# Interface changes in a nanobody designed against an Anaeromyxobacter ABM domain-containing protein

The target was an ABM domain-containing protein from Anaeromyxobacter.

Target sequence: MFATTIRFALPEGTDWERLRQLAIRRTFEIYRFVPGLRSMAFVYSPEQSELGGNFVWETQDHAEAFLRSEAWRTAVSLYGEPQVERAEVCAYVEDGDLVFPPDYDARPSPYGQEAPSPPPAG

Starting nanobody sequence (numbered sequentially along the chain): EVQLVESGGGLVEAGGSLRLSCVASGLTSDILLMAWFRQVPGQEREFVSHILVSYGITYYADSVKGRFTISRDNAKNAMYLQMNELKPDDTAVYYCAAVRPDSDIVLSAEGYDFWGQGTQVTVSS

A model of the two together, with the target as the first chain:
């Protein structure tokens, strides 16, 4: 498994609501169909003037193909030149289950064995 | 409705400079991108450059990067293309184009909804 972290630094005067809506549409209409994409979170921080994504890929080759794709060139044309960080994934959890590495011999969780009664809402 | 009017085309010697202008009018408040395209007879319209209206991020075709500069004057609702170091290969009709946020195709002509009539640029050798 392989991960990319992508960060766009946005200029002064950014219309964050318009930019957020564009990012949501592109994620649902384009990015979720990208070959080999296992998961993603497209994130934004107006306070830090950043827009970006955390992407987990089945292989590095899938990530590199995306970074050469029309979808990527379009993103660069809309958000500017990003910082891109690349890393191998050493552990990946989905819905509380260990997905990677698949051969890990997990012990029962001490937190899941005995659930304390939650307080009433408040 | 959006209307786009280009100006500034003409004849220029190779190595020279030219500045194109595009003024937008009508229902322009929600335009995402304004762009320049160019067309040589018998060929499809070619992407040259675009600018995001709200915050000025620019993008250029590789063939013009470093020689052309797109800019915008929000007060005048105008977009400009400064063309430096012009080459005979830059000879074309140049079109101003615009699109609202519902387009996912922004690096080719089919993604743009509104078009000007074009202005001829001719670069002599």
């Amino acid at each position: 498994m392989f991960a990319t972290t992508i960060r766009f630094a946005l200029p002064e005067g950014t219309d964050w609501e318009r930019l957020r809506q564009l990012a949501i549409r592109r994620t649902f209409e384009i990015y979720r169909f990208v070959p080999g994409l296992r998961s993603m979170a497209f994130v934004y921080s107006p306070e830090q003037s950043e827009l970006g994504g955390n992407f987990v890929w089945e292989t590095q080759d899938h990530a590199e193909a995306f970074l050469r794709s029309e979808a990527w060139r379009t993103a660069v044309s809309l958000y500017g030149e990003p910082q891109v960080e690349r890393a191998e994934v050493c552990a990946y959890v989905e819905d509380g289950d260990l997905v990677f590495p698949p051969d890990y011999d997990a012990r029962p969780s001490p937190y899941g064995q005995e659930a304390p009664s939650p307080p009433p809402a408040g | 409705e959006v209307q786009l009017v280009e100006s500034g085309g003409g004849l220029v010697e190779a190595g020279g400079s030219l500045r194109l202008s595009c003024v937008a009018s009508g229902l322009t408040s929600d335009i995402l991108l304004m762009a320049w395209f160019r067309q040589v007879p018998g060929q499809e319209r070619e992407f040259v450059s675009h600018i995001l209206v709200s915050y000025g991020i620019t993008y250029y075709a590789d063939s013009v990067k470093g020689r052309f500069t797109i800019s915008r004057d929000n007060a005048k609702n105008a977009m400009y293309l400064q063309m430096n170091e012009l080459k005979p290969d830059d000879t074309a009709v140049y079109y101003c184009a615009a699109v609202r946020p519902d387009s996912d195709i922004v690096l080719s002509a089919e993604g743009y909804d509104f078009w000007g009539q074009g202005t001829q640029v001719t670069v002599s050798s």

All structures and binding effects described here were predicted by computation and would have to be confirmed by experiment.

## The CDR2 and CDR3 loops

The first mutant, with tyrosine in place of Asp102 and histidine in place of Leu107 in the binder's CDR3, seemed to diminish predicted affinity. Neither it nor the starting design could be placed reliably on the target, so no contacts explained the difference. The starting design was retained.

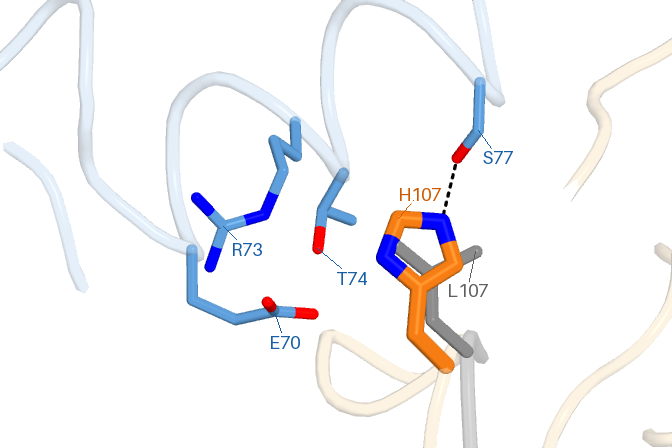
Histidine in place of binder Leu107 near target Glu70, Arg73, Thr74 and Ser77, with the old side chain in gray, the new one in orange and target residues in blue. Each close-up shows one of several predicted models, with close polar atoms joined by dashes; the discussion ignores those that don't recur across predictions.

With tryptophan in place of Tyr55 in CDR2 and threonine in place of Val99 in CDR3, binding was predicted to be far better. The binder now took up a defined position, in which Trp55 lay against target Pro11, Thr14, Asp15 and Leu19 and formed a hydrogen bond to the backbone of target Leu78. Thr99 made no consistent contact. The broad indole ring, which offers both a packing surface and a hydrogen-bond donor, may have anchored the complex, although the two changes were not tested separately. Both were carried forward.

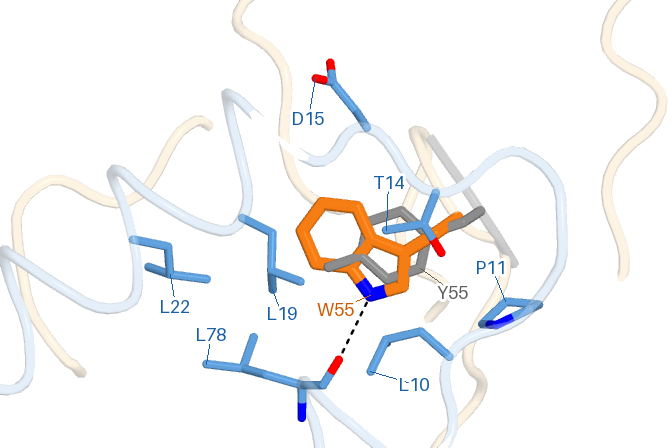
Tryptophan in place of binder Tyr55, with target residues including Pro11, Thr14, Asp15, Leu19 and Leu78.

## Binder loops along the target helices

The next mutant carried tyrosine in place of Asp30 (CDR1), methionine in place of Leu52 and leucine in place of Ser54 (CDR2), and methionine in place of Asp104 (CDR3). Its predicted affinity sank below that of the best design so far. Asp104 had formed a salt bridge with target Arg26 and rested against Ile30 and Thr74. Met104 packed against target Arg25, Arg26 and Ile30 but had no charge to offer the arginines.

Tyr30 only grazed target Arg18, and the backbone hydrogen bonds from binder residues 29 to 31 to that arginine disappeared, as did the contact of binder Ile57 with target Leu78. Met52 preserved the contact with Leu78, and Leu54 lay more closely against target Asp15 and Arg18 than serine had. The added packing apparently did not make up for the lost polar interactions, and the changes were dropped.

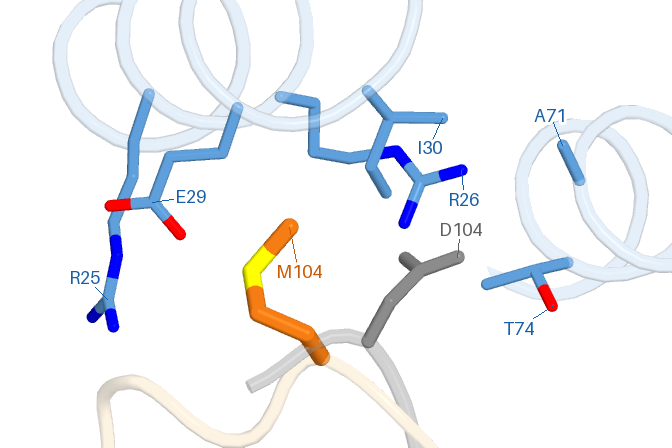
Methionine in place of binder Asp104, with target residues including Arg25, Arg26, Ile30 and Thr74.

Introducing proline in place of Leu32, arginine in place of Ser54, leucine in place of Asp104 and isoleucine in place of Leu107 greatly decreased the binder's computed affinity. Leu32 had packed against target Arg18 and Leu107 against target Arg73, but the mutant had no well-defined binding mode and was not kept. Leucine could not sustain the salt bridge at position 104, proline may have distorted CDR1, and Arg54 may have been repelled by target Arg18. These possibilities could not be distinguished.

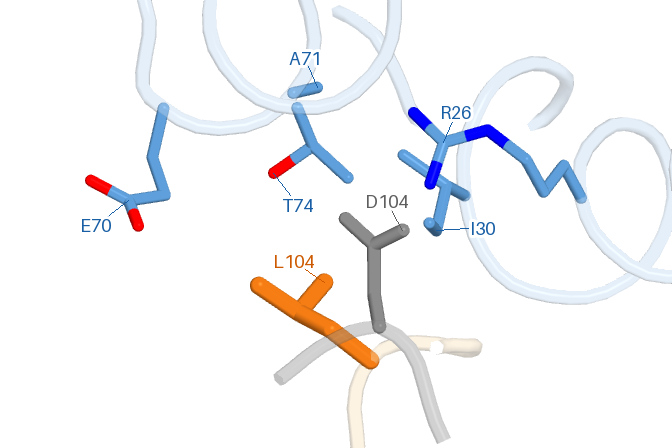
Leucine in place of binder Asp104, with target Arg26, Ile30, Glu70, Ala71 and Thr74.

Serine in place of Asp104, together with threonine in place of Leu107, seemed to diminish predicted affinity sharply. No reliable complex emerged. Serine is small and polar like aspartate but cannot form a salt bridge with target Arg26, while threonine offers less hydrocarbon surface than leucine to the long side chain of target Arg73. Either loss could have mattered, and both original residues were retained.

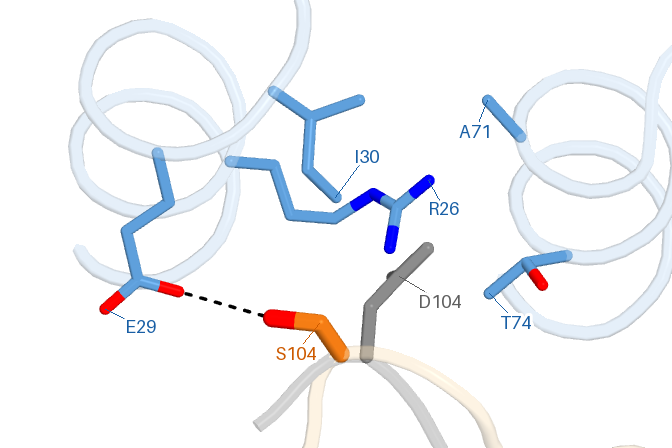
Serine in place of binder Asp104, with target Arg26, Glu29, Ile30, Ala71 and Thr74.

With lysine in place of Asp30, leucine in place of Ile57, arginine in place of Asp104 and tyrosine in place of Leu107, binding was expected to be far poorer. The mutant could not be positioned with confidence and was set aside. The two aspartates had been next to target Arg18 and Arg26, so reversing their charges plausibly introduced repulsion. Ile57 had fitted against target Pro11, Leu78, Tyr79 and Gly80, a surface that the differently branched leucine may have matched less well.

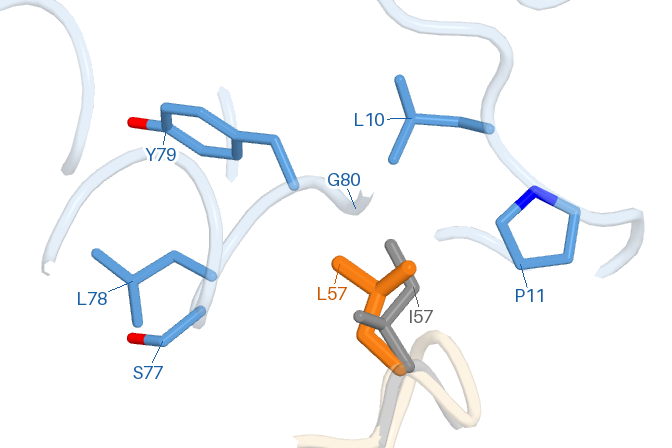
Leucine in place of binder Ile57, laid onto the earlier design's pose, with target residues including Pro11, Leu78, Tyr79 and Gly80.

## CDR2 and the target surface around Ser77 and Leu78

The mutant with glycine in place of Ser29, glutamine in place of Ser54, threonine in place of Ile57 and phenylalanine in place of Arg100 fell below the best design so far in predicted affinity. The smaller, more polar Thr57 merely brushed the surface that isoleucine had covered. Gln54 gained packing against target Arg18 and Gly29 kept its backbone hydrogen bond to that residue, but binder Asp30 and Ile31 lost theirs. Position 100 had no stable contact before or after. Binder Val106 gained a contact with target Thr74, while Trp55 lost one with target Asp15. The looser fit at position 57 and in CDR1 may have outweighed the gains, and none of the changes was kept.

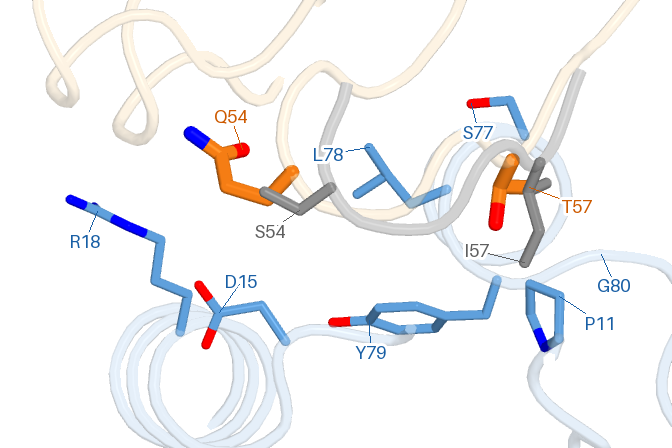
Threonine in place of binder Ile57 and glutamine in place of Ser54, with target Pro11, Asp15, Arg18 and Ser77 to Gly80.

Introducing asparagine in place of Tyr59 and tyrosine in place of Leu107 greatly decreased modelled affinity. The original side chains had rested on target Ser77 and Arg73, respectively, about one turn apart on the same helix. The mutant had no dependable placement and was discarded. Asparagine may have been too short to replace the aromatic ring, or tyrosine too bulky for the leucine site.

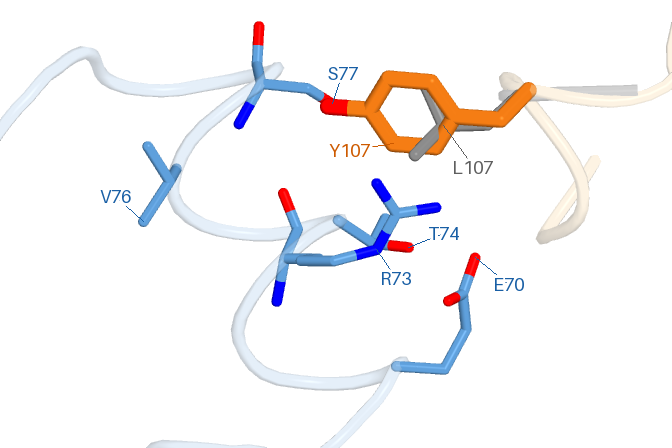
Tyrosine in place of binder Leu107, laid onto the earlier design's pose, with target residues including Arg73, Thr74 and Ser77.

Arginine in place of Leu52, aspartate in place of Ser54, leucine in place of Arg100 and glutamate in place of Asp102 together seemed to enhance predicted affinity. Arg52 kept leucine's packing against target Leu78 and added a hydrogen bond to its backbone. Leu78 lay near the end of a helix, where exposed carbonyl groups generally suit an arginine. Asp102 had made a backbone hydrogen bond to target Arg25, whereas the longer Glu102 formed a salt bridge with target Arg18.

Neither Asp54 nor Leu100 engaged the target consistently. Binder Trp55 gained a contact with target Leu10 and Tyr59 with target Val76, while CDR1 lost its backbone hydrogen bonds to Arg18, which suggested that those bonds were dispensable. No single change could be credited, and all four were carried forward.

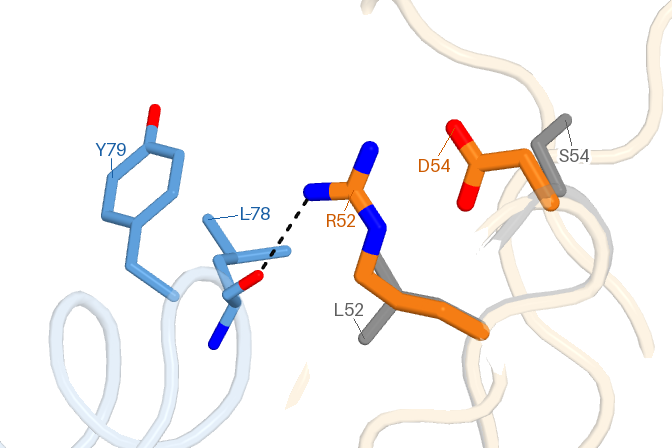
Arginine in place of binder Leu52 and aspartate in place of Ser54, with the old binder laid onto the new pose beside target Leu78 and Tyr79.

## CDR3 and the region between target Arg26 and Tyr79

With asparagine in place of Ser103 and arginine in place of Ile105, both in CDR3, binding was predicted to be better. Neither old residue had made a lasting contact, nor did Arg105, and Asn103 only skimmed target Thr74 and Leu78. The larger difference was at binder Glu102, which exchanged its salt bridge with target Arg18 for one with Arg26, packed against Leu78 and formed a hydrogen bond with Tyr79. Binder Arg52 lost its packing against Leu78 but kept its hydrogen bond. The changes may therefore have acted indirectly, by reshaping the loop around Glu102. Both were carried forward.

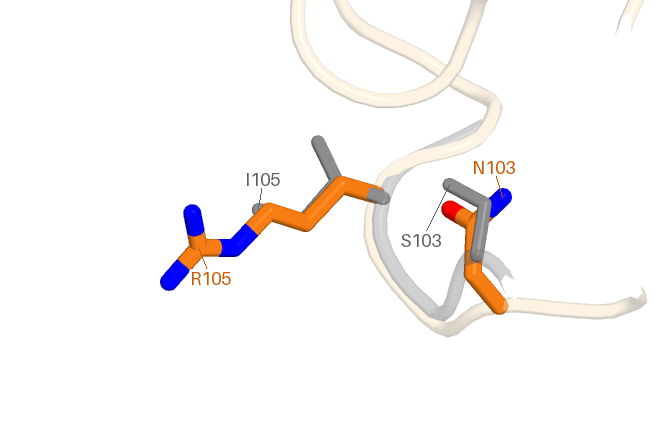
Asparagine in place of binder Ser103 and arginine in place of Ile105, with no target residue close enough to be drawn.

The mutant with phenylalanine in place of Leu33 in CDR1 and valine in place of Glu102 had a computed affinity far below that of the best design so far. Glu102 had packed against target Leu22 and Leu78 while its carboxylate engaged Arg26 and Tyr79. The short, nonpolar valine did none of this and made only a glancing contact with target Arg18. Binder His50 also lost its hydrogen bonds to target Ser77, and Asp104 its contact with target Ile30. Phe33 met Leu78 more fully than leucine had, and binder Leu107 reached Ser77, but these gains apparently did not compensate. The changes were not kept.

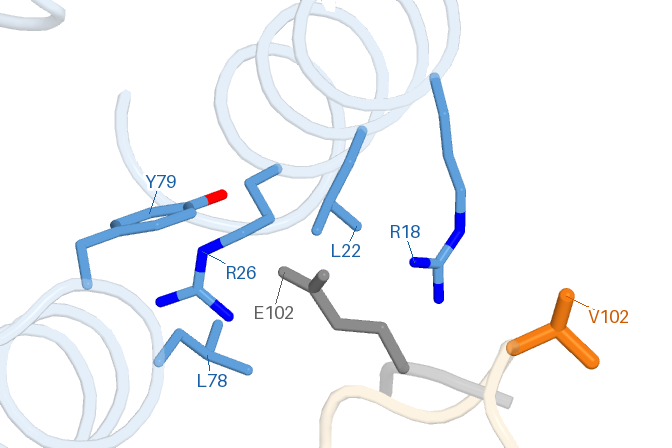
Valine in place of binder Glu102, with target Arg18, Leu22, Arg26, Leu78 and Tyr79.

## The joint CDR2 and CDR3 surface

Introducing tyrosine in place of Trp55 and serine in place of Asn103, both returns to the starting residue, greatly decreased predicted affinity. In the best design so far, Trp55 spanned target Leu10, Pro11, Thr14 and Tyr79. Tyrosine packed only against Pro11 and formed a hydrogen bond to the backbone of target Gly13, while Ser103 lightly touched target Arg25. Binder Glu102 lost its salt bridge with Arg26 and its packing against Leu78, and Ile57 lost contact with target Gly80, although Arg52 regained its packing against Leu78. The result was consistent with a need for the larger ring at position 55, but the CDR3 change may also have contributed. Trp55 and Asn103 were retained.

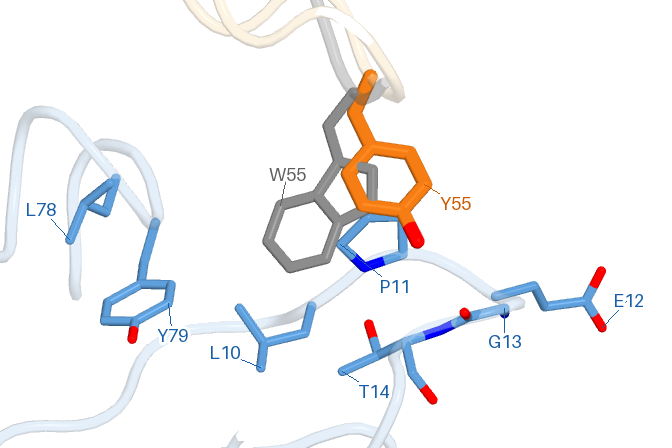
Tyrosine in place of binder Trp55, with target Leu10 to Thr14, Leu78 and Tyr79.

With tyrosine in place of Leu33, phenylalanine in place of Glu102, serine in place of Asp104 and aspartate in place of Val106, binding was expected to be far poorer. No convincing complex was obtained, and the mutant was dropped. It lacked both of the carboxylates that had paired with target Arg26, including that of Asp104, which by this stage also paired with Arg25. It also put a charge where Val106 had made a hydrophobic contact with target Leu78, probably at a cost in desolvation.

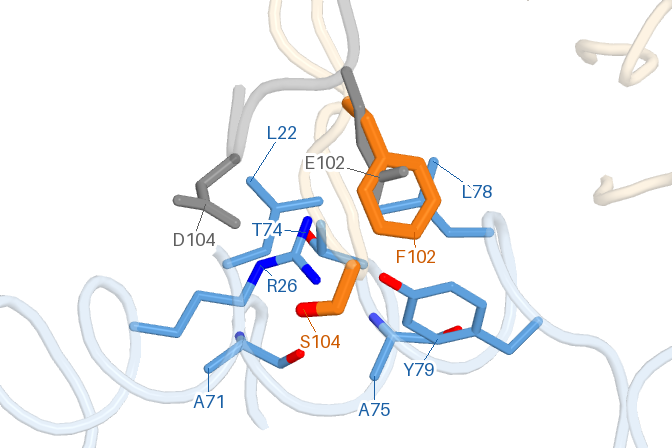
Phenylalanine in place of binder Glu102 and serine in place of Asp104, laid onto the earlier design's pose, with target residues including Leu22, Arg26, Leu78 and Tyr79.

Leucine in place of Tyr59, combined with tyrosine in place of Asp104, seemed to diminish modelled affinity severely. The binder's position became uncertain, and neither change was kept. Tyr59 had lain across target Arg73, Val76 and Ser77, a stretch that leucine may have been too small to cover. Removing Asp104 would have relieved a close approach to the like-charged target Glu29, but at the price of the salt bridges with Arg25 and Arg26.

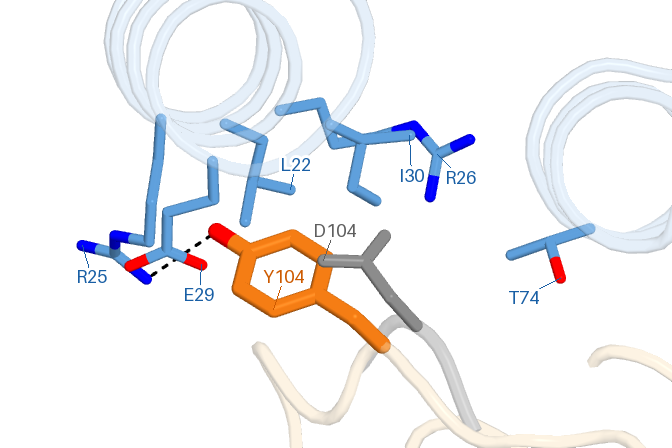
Tyrosine in place of binder Asp104, with target residues including Arg25, Arg26, Glu29 and Ile30.

The predicted affinity of the mutant with serine in place of His50 and leucine in place of Arg52, both in CDR2, sank far below that of the best design so far. His50 had rested against target Ser77 and formed hydrogen bonds to its side chain and backbone, and Arg52 had bonded to the backbone of target Leu78. The mutant had no clear binding mode and was not kept. Serine was probably too short to replace histidine, and a leucine side chain cannot form hydrogen bonds. Earlier designs had formed a defined complex with Leu52, which pointed to the loss of His50, or of both residues together, without proving it.

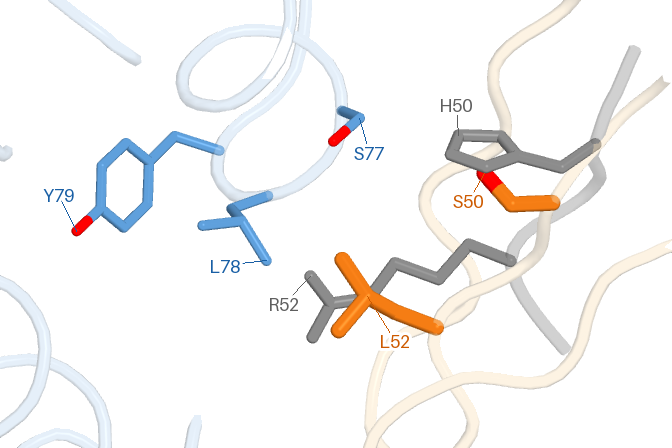
Leucine in place of binder Arg52 and serine in place of His50, with target Ser77, Leu78 and Tyr79.

## The whole interface

The best design overall differed from the start in carrying Arg52, Asp54, Trp55, Thr99, Leu100, Glu102, Asn103 and Arg105. It was predicted to bind far better than the starting nanobody, and its interface was modelled with moderate confidence.

Final nanobody sequence: EVQLVESGGGLVEAGGSLRLSCVASGLTSDILLMAWFRQVPGQEREFVSHIRVDWGITYYADSVKGRFTISRDNAKNAMYLQMNELKPDDTAVYYCAATLPENDRVLSAEGYDFWGQGTQVTVSS

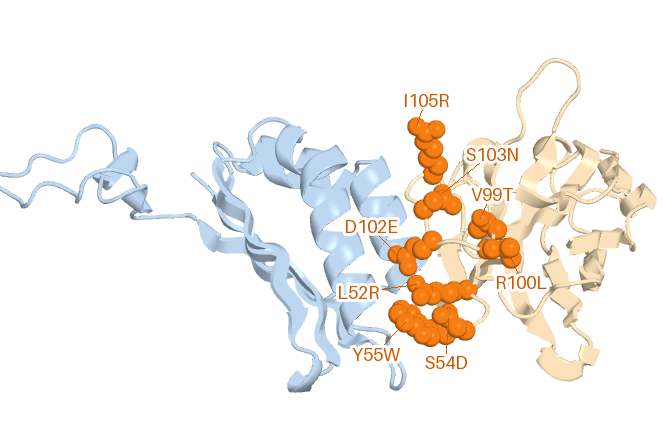
The whole final complex, with the target in pale blue, the binder in pale orange and the side chains that differ from the start as orange spheres.

The predictions favored a binder that held the target helix around Ser77, Leu78 and Tyr79 with both CDR2 and CDR3. In CDR2, this meant a large aromatic ring, tryptophan, at position 55 against target Leu10, Pro11, Thr14 and Tyr79, and the hydrogen-bonding side chains of His50 and Arg52 directed at Ser77 and the Leu78 backbone. The branched, hydrophobic Ile57 covered target Tyr79 and Gly80, and the aromatic Tyr59 covered Arg73, Val76 and Ser77.

In CDR3, the predictions favored two acidic residues: Glu102 reaching target Arg26 and Tyr79, and Asp104 pairing with target Arg25 and Arg26. Beside them, the aliphatic Val106 met target Leu78, and Leu107 met Arg73 and Thr74. Asn103 and Arg105 were favored as a pair, perhaps for their effect on the loop.

The predictions argued against neutral residues at position 102, neutral or basic ones at 104, smaller side chains at 50, 55, 57 and 59, and polar or aromatic replacements for Leu107. Extra hydrophobic contact did not appear to offset the loss of a salt bridge to Arg26. Because every mutant combined several changes, each of these preferences remained an inference.